Q: The target is a DksA C4-type domain-containing protein, with this sequence: MGKDRLFQRLNIAERDQGFEYYVDELLEEECLEGGAVIGIAKQIVSKGVPSLSELQLRTFINHGIWEHYYLEECGRCGEEIPWSEMRFALEHGNCSYCQHKIDKDE

The starting binder is an antibody Fv: VH: DVKLVESGGGLVKLGGSLKLSCAASGFDLNEYLMSWVRQTPEKRLELVAVIIARKDDTYYPDTVKGRFTISRDNAQNTLYLQMSSLKSEDTALYYCARVIDIYSMQFTYWGQGTTLTVSS VL: DVVMTQTPLSLPVSLGDQASISCRSSQSYVHINGETYLHWYLQKPGQSPKLLIYKVSERASGVPDRFSGSGSGTDFTLKISRVEAEDLGVYFCSQGTKASATFGGGTKLEIK

Predicted structure:
Amino acid sequence: MGKDRLFQRLNIAERDQGFEYYVDELLEEECLEGGAVIGIAKQIVSKGVPSLSELQLRTFINHGIWEHYYLEECGRCGEEIPWSEMRFALEHGNCSYCQHKIDKDE
Amino acid sequence: DVKLVESGGGLVKLGGSLKLSCAASGFDLNEYLMSWVRQTPEKRLELVAVIIARKDDTYYPDTVKGRFTISRDNAQNTLYLQMSSLKSEDTALYYCARVIDIYSMQFTYWGQGTTLTVSS
Amino acid sequence: DVVMTQTPLSLPVSLGDQASISCRSSQSYVHINGETYLHWYLQKPGQSPKLLIYKVSERASGVPDRFSGSGSGTDFTLKISRVEAEDLGVYFCSQGTKASATFGGGTKLEIK
């Protein structure tokens, strides 16, 4: 369902620099808990998601980012949130463009 | 000025169909989340449909899913609610309402409503 | 599904009185961003609902400061410090969750 869509978003052959940067920020801020999750996060930053087994990626989704560190879509426009905007969107519920529109109208 | 004007309500038999319209002025309908909210004869408010800004993604409660369709015509700046397989419990005053976002579900502007009566 | 229960169903007051309206949800919902999307609407006689308070305690544009909202978890309150004639109508609370909203049954504020 939603976790499966996130799996599909991440399970690609190419490294995603935006995601790696986001995971590195989570590590630096000590947002992640658990030895397995932290180990997988460090591997993502150093070698990228393609270096993970399917089980490692599902572990990271389920226990690392799903509950507190992932918002799938902007609440106003429904677009997928770029990793570079994920922190903003987690705070506001919306991408930066849509939040500006809401703030201007209110 | 933001204005929403619903129309198309009336008397319909059980199992029938009806299409409601909501004419929007003062803003571009395509740039905002829009919804239909109904007020039952008992005065209870119920959300029945939501459509996303700039996209055709839609959401419905289980009570109307598969029977109701929200849509819009951007050229006419008009929102629609197509209703089918109507039941007695669908009798209500139907409001068109603008929504901030799908997380807050904050209804900032409402029309005057249009009445649907479903008869046996 | 969330059930929103409002009390009282009817609240007769004299002008200038303080009024207090309760809204209780069957479940506590806090969005991932820490917000509670609990809102209040006023439906004046013969009119459609109008947003009054959003996110528990924030007044909508043009709403006088005699209106205040408070609460957390499952229990929320709307207060009117000094009721005026223009405050007549039915007050509804609502709680937003993803692409869904549930309204309370309403509280009718009546001036004697």

How does it sit on the target?

A: The structures and binding outcomes here are all predictions, with no measured affinities behind them. Numbering is sequential along each chain, and binder residues are marked heavy or light.

Heavy CDR3 lies against the target loop around Gly75. Heavy Asp101, Ile102 and Tyr103 all touch that glycine, and they hydrogen-bond to target Asn94, the Gly75 backbone and the Glu73 backbone, respectively. Heavy CDR1 and CDR2 gather around target Arg76 and Cys77. Light Ile32 rests on target Glu67, His68 and Leu90, light Asn33 hydrogen-bonds to the backbone of target Glu91, and light Lys98 forms a salt bridge with target Glu73.

Q: What happens with heavy Y32H/K55H/I100S?

A: It is predicted to bind far worse than the start. Originally, heavy Tyr32 hydrogen-bonds to target Asp105, heavy Lys55 to the backbone of target Gly78, and heavy Ile100 lies against target Ile102 and Glu106. Shorter side chains may fail to reach these partners, but the variant has no reliable pose to confirm that.

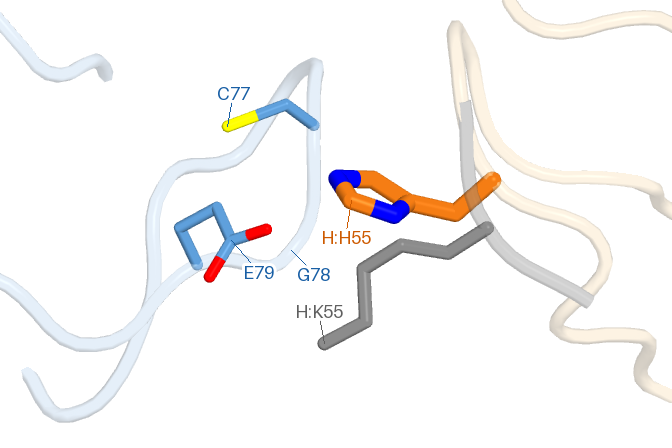
Heavy K55H, with the old side chain gray, the new one orange, and target Cys77, Gly78 and Glu79 blue. In every panel, a dashed line is a polar contact in that particular model; the description keeps to bonds found in a majority of the models.

Q: And heavy D101Q/Y103R?

A: This too is predicted to bind far worse than the start, and its placement is uncertain. Glutamine lengthens the side chain that meets target Asn94, while arginine replaces a ring covering target Leu71, Gly75 and Gly93. Glycines leave backbone exposed, which plausibly suits a flat ring more than a flexible, charged chain, though either swap could be responsible.

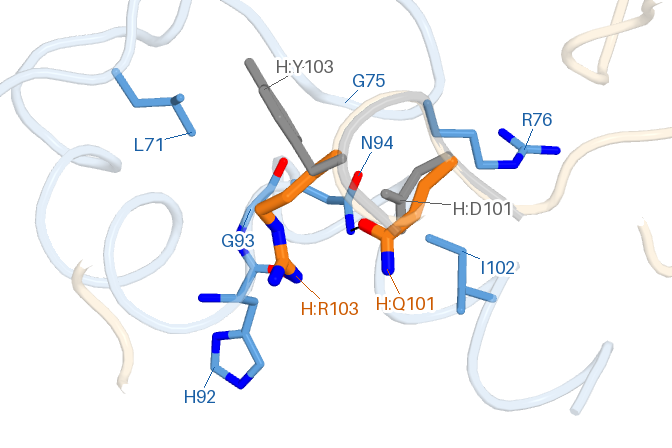
Heavy D101Q/Y103R beside target Leu71, Gly75, Gly93 and Asn94.

Q: What about heavy D101N with light I32P/S100L?

A: The variant is predicted to bind worse than the start. Heavy Asn101 keeps the aspartate's contacts, and light position 100 has no steady partner either way. Light Pro32, however, only grazes target Glu67 and His68 and leaves Leu90. That thinner packing may outweigh a new salt bridge from heavy Lys55 to target Glu79.

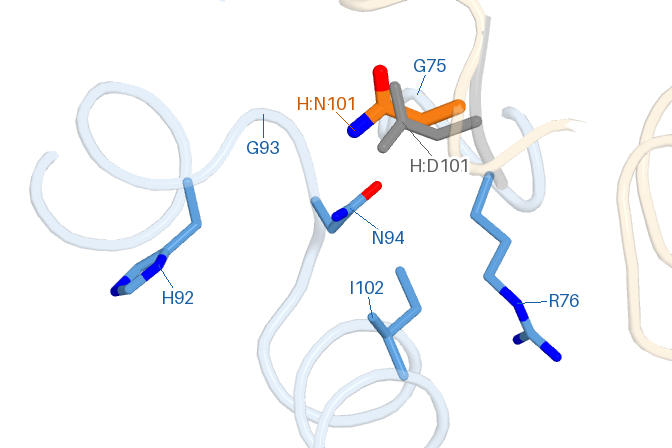
Heavy D101N near target Gly75, Arg76 and Asn94.

Q: And just heavy D101N with light I32P?

A: Again it is predicted to bind worse, so the start remains the running best. Heavy Asn101 still hydrogen-bonds to target Asn94, but light Pro32 rests only on target His68, and light Asn33 shifts its packing from target Glu91 to Leu90. The decline therefore does not require light S100L.

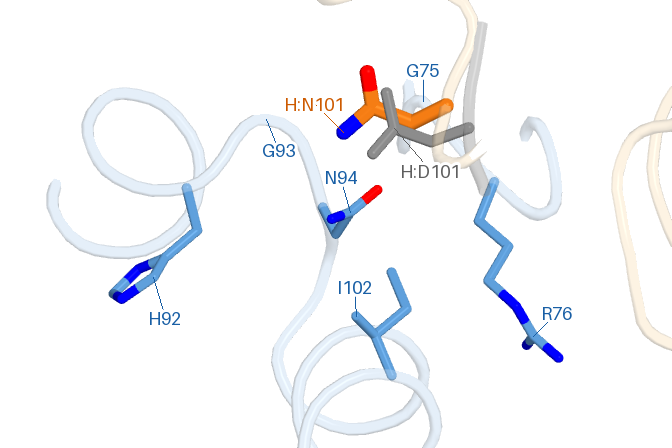
Heavy D101N with target Gly75, Gly93 and Asn94.

Q: How does heavy D101N with light H31F/I32P fare?

A: It is predicted to bind better than the start and becomes the running best, with all three swaps carried forward. Light His31 has no steady target contact, whereas Phe31 settles against target Leu71 and Gly93, the patch that heavy Tyr103 also touches. Light Pro32 now reaches target Leu90 as well as His68, and heavy Asn101 holds its contacts.

Only light H31F separates this variant from the previous one, so it earns the credit in this background. The larger, less polar ring probably buries more of the leucine and the exposed glycine backbone.

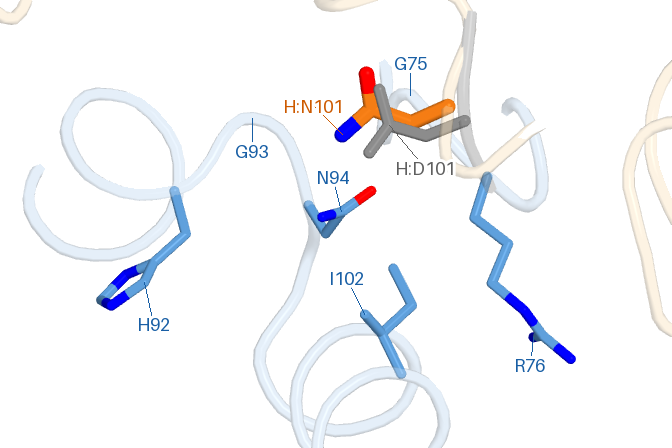
Heavy D101N among target Gly75, His92, Gly93 and Asn94.

Q: What does heavy Y59L with light F31L do?

A: Against the new running best, it is predicted to bind far worse. Light Leu31 loses the hold on target Leu71 and Gly93, and heavy Leu59 loses the tyrosine's faint touch on target Glu73. Being hydrophobic seems insufficient at light 31, although the heavy swap may contribute.

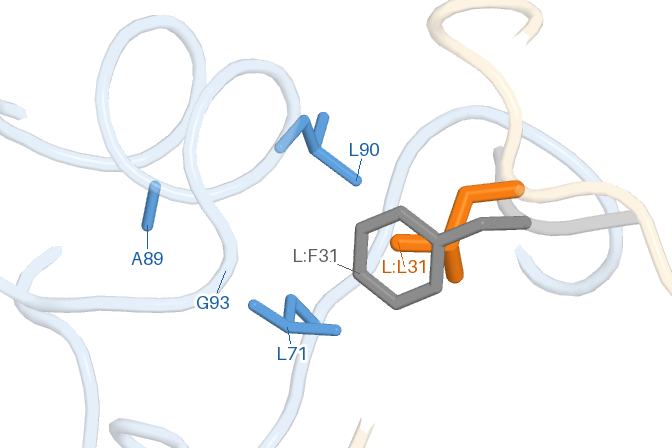
Light F31L with target Leu71, Ala89, Leu90 and Gly93.

Q: And heavy N30S/I52L with light F31H?

A: That combination is predicted to bind far worse. Light His31 merely brushes target Leu71, and light Pro32 and Asn33 lose packing on target Leu90 and Glu91. Heavy Leu52 only skims target Cys77 and its neighbours, while heavy position 30 stays out of contact. Losing the phenylalanine is a likely cause, but it is not isolated here.

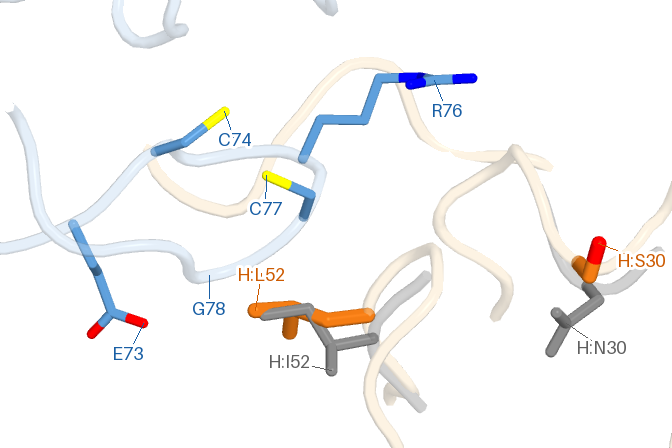
Heavy N30S/I52L with target Glu73, Arg76, Cys77 and Gly78.

Q: What comes of heavy Y109I with light N33D/K98R?

A: It is predicted to bind far worse than the running best. Light Arg98 keeps the salt bridge to target Glu73 but not the lysine's packing, and heavy 109 has no steady contact before or after. Light Asp33 loses the hydrogen bond to the backbone of target Glu91. Aspartate lacks asparagine's amide donor and brings negative charge near a glutamate, which may explain the drop.

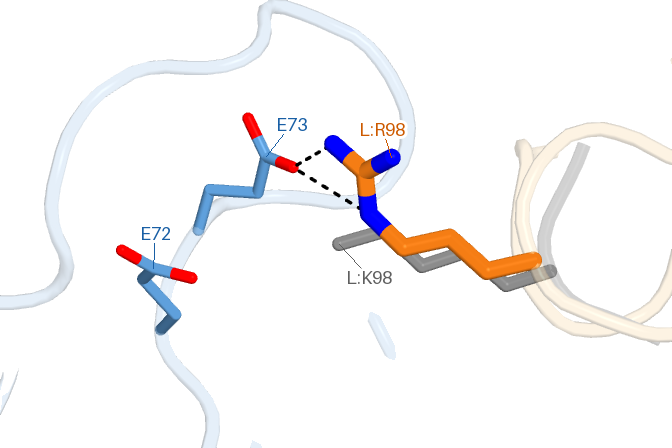
Light K98R beside target Glu72 and Glu73.

Q: How about heavy I102G with light F31I?

A: This variant is predicted to bind far worse, with no dependable pose. It removes the heavy side chain lying on target Glu73 and Gly75, along with the light ring on target Leu71 and Gly93. Glycine could still form the backbone hydrogen bond to target Gly75, but its flexibility may loosen the loop.

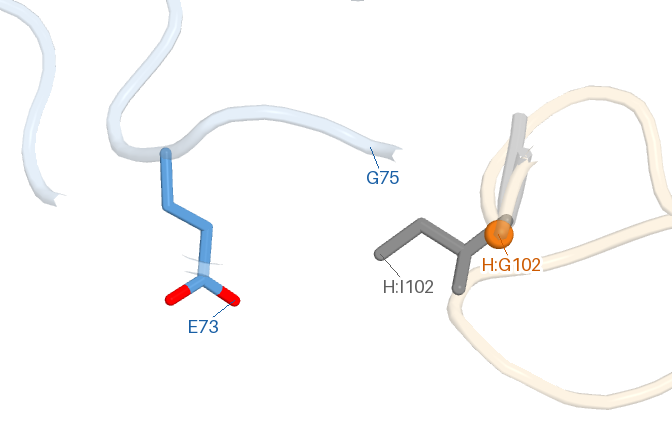
Heavy I102G next to target Glu73 and Gly75.

Q: And heavy I52L with light E35D?

A: The pair is predicted to bind better, and both swaps enter the running best. Heavy Ile52 touches target Cys77, while leucine, branching farther from the backbone, also lies against target Arg76. Light 35 has no steady contact in either form. Meanwhile, heavy Glu31 loses a salt bridge to target Arg76, and heavy Asp57 nears the like-charged target Glu73.

The broader packing may help, but neither swap is isolated. The same leucine sits loosely in the earlier variant with light His31, so its fit appears to depend on context.

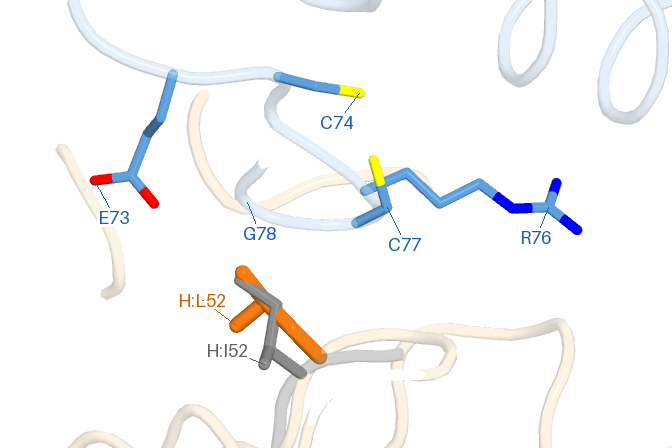
Heavy I52L alongside target Arg76, Cys77 and Gly78.

Q: What happens with heavy L52F/Y103G?

A: Compared with that running best, it is predicted to bind far worse, and no trustworthy complex emerges. Glycine strips away the ring covering target Leu71, Gly75 and Gly93, and its hydrogen bond to the Glu73 backbone. Phenylalanine might also crowd target Arg76 and Cys77.

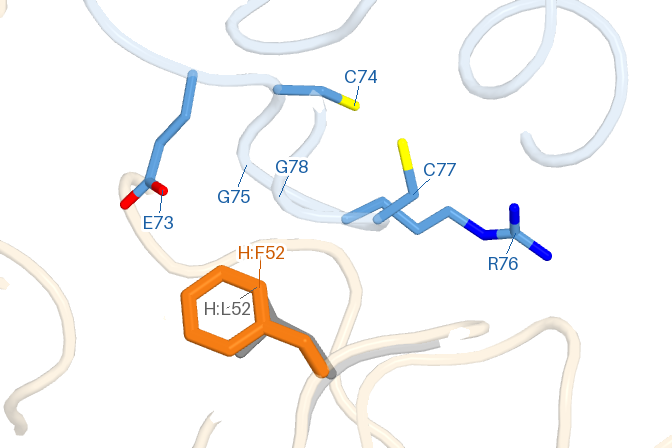
Heavy L52F by the target stretch from Glu73 to Gly78.

Q: And heavy A53L/T108R?

A: It is predicted to bind about as well, so the running best stands. Heavy Arg108 turns a faint contact with target Glu106 into a salt bridge. Heavy Leu53 adds packing on target Cys77 but gives up the backbone hydrogen bond with Arg76, and heavy Leu52 loses its packing on both. The gains and losses plausibly cancel.

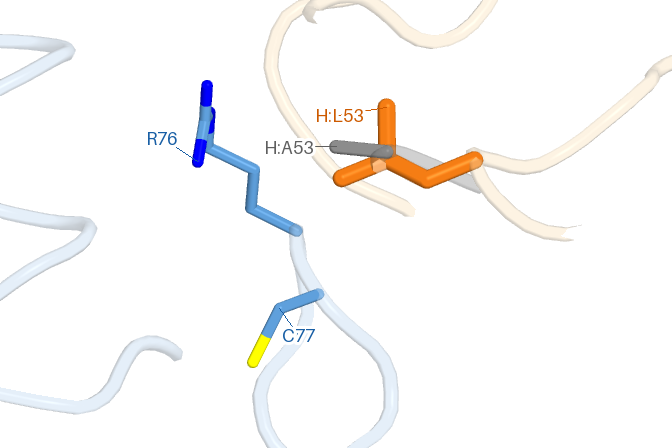
Heavy A53L beside target Arg76 and Cys77.

Q: What about heavy Y103R with light N33K?

A: The result is predicted to bind far worse and cannot be placed with confidence. Heavy Tyr103 and light Asn33 hydrogen-bond to the backbones of target Glu73 and Glu91, respectively. Such bonds depend on length and direction, so positive charge is probably a poor substitute even beside glutamates.

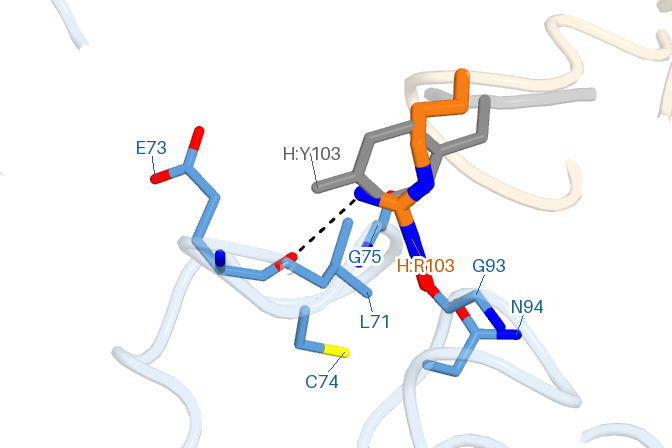
Heavy Y103R with target Leu71, Glu73, Gly75 and Gly93.

Q: How does heavy I100M with light N33Y fare?

A: It is predicted to bind far worse. Light Tyr33 hydrogen-bonds to target Arg87 and lies on Leu90 and Glu91, but forfeits the bond to the Glu91 backbone. Heavy Met100 touches target Ile102 instead of Glu106. Packing also disappears at heavy Tyr32, partly at heavy Leu52, and between light Pro32 and target His68, suggesting that the swaps disturb the wider fit.

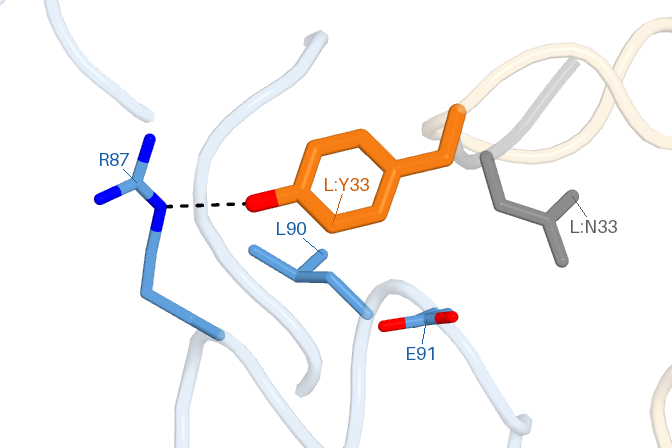
Light N33Y near target Arg87, Leu90 and Glu91.

Q: And heavy N101D with light F31I?

A: This one is predicted to bind far worse too. Heavy Asp101 makes the same contacts with target Gly75 and Asn94 as asparagine, while light Ile31 no longer holds target Leu71 or Gly93. That points toward the missing ring, although salt bridges also rearrange, with heavy Arg98 losing target Glu106.

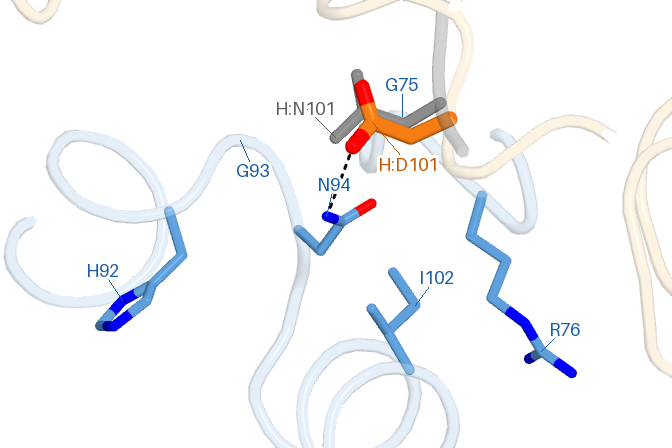
Heavy N101D near target Gly75, Arg76 and Asn94.

Q: What does heavy N101G with light F31H give?

A: A variant that is predicted to bind far worse, without a reliable pose. Glycine removes the side chain that meets target Asn94, and histidine engages target Leu71 weakly at most in the earlier models. Their separate effects cannot be told apart.

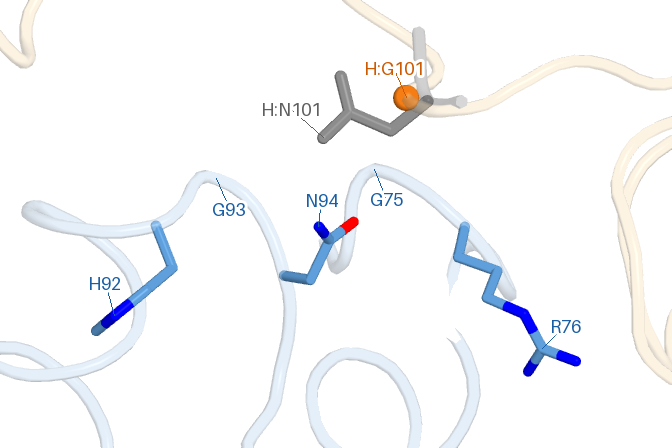
Heavy N101G with target Gly75, Gly93 and Asn94.

Q: And light F31Q/K98N?

A: It is predicted to bind far worse than the running best. Neither new side chain keeps a steady contact. Light Gln31 leaves target Leu71 and Gly93, and the short, neutral light Asn98 loses the salt bridges to target Glu72 and Glu73. Both the nonpolar packing and the charge pairing may matter.

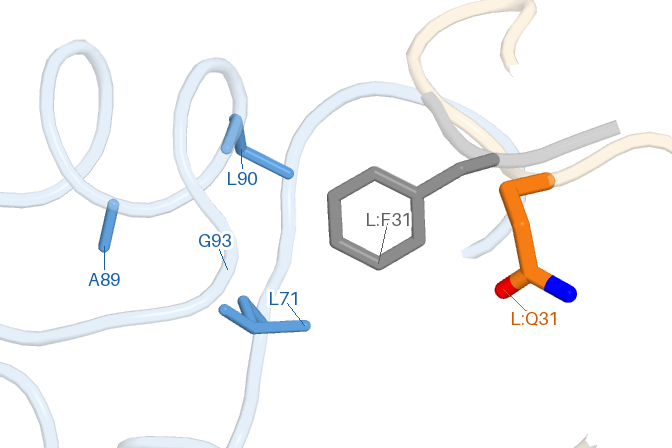
Light F31Q with target Leu71, Leu90 and Gly93.

Q: Which design is best overall?

A: The one carrying heavy I52L/D101N and light H31F/I32P/E35D, which is predicted to bind far better than the start: VH: DVKLVESGGGLVKLGGSLKLSCAASGFDLNEYLMSWVRQTPEKRLELVAVILARKDDTYYPDTVKGRFTISRDNAQNTLYLQMSSLKSEDTALYYCARVINIYSMQFTYWGQGTTLTVSS VL: DVVMTQTPLSLPVSLGDQASISCRSSQSYVFPNGDTYLHWYLQKPGQSPKLLIYKVSERASGVPDRFSGSGSGTDFTLKISRVEAEDLGVYFCSQGTKASATFGGGTKLEIK

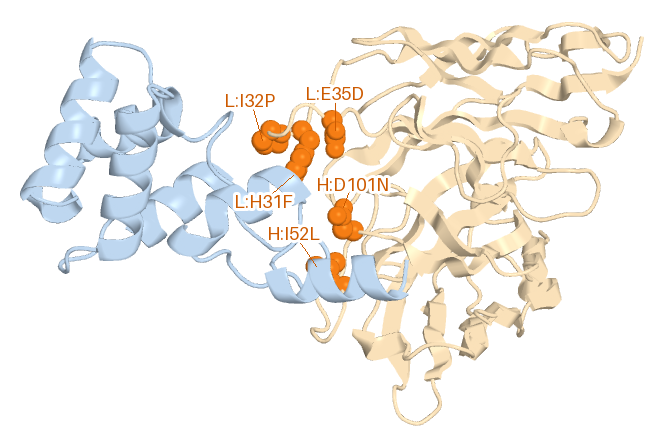
The whole final complex, with the target pale blue, the binder pale orange and the side chains that differ from the start as orange spheres.

Q: What does this target want from a binder?

A: The predictions favor aromatic rings over target Leu71 and Gly93: phenylalanine at light 31, the best-supported gain, and tyrosine at heavy 103. They also favor keeping heavy Ile102 against target Gly75, a short polar asparagine or aspartate at heavy 101 for target Asn94, and a medium aliphatic side chain at heavy 52 for target Arg76 and Cys77. Light Asn33 suits the backbone of target Glu91, and light Lys98 suits target Glu72 and Glu73.

They disfavor replacing either ring, putting glycine at heavy 101 to 103, or placing charged or bulky residues at light 33. Most of these preferences are inferred from combined swaps, and light Pro32, light Asp35 and heavy Asn101 are carried along without a demonstrated benefit of their own.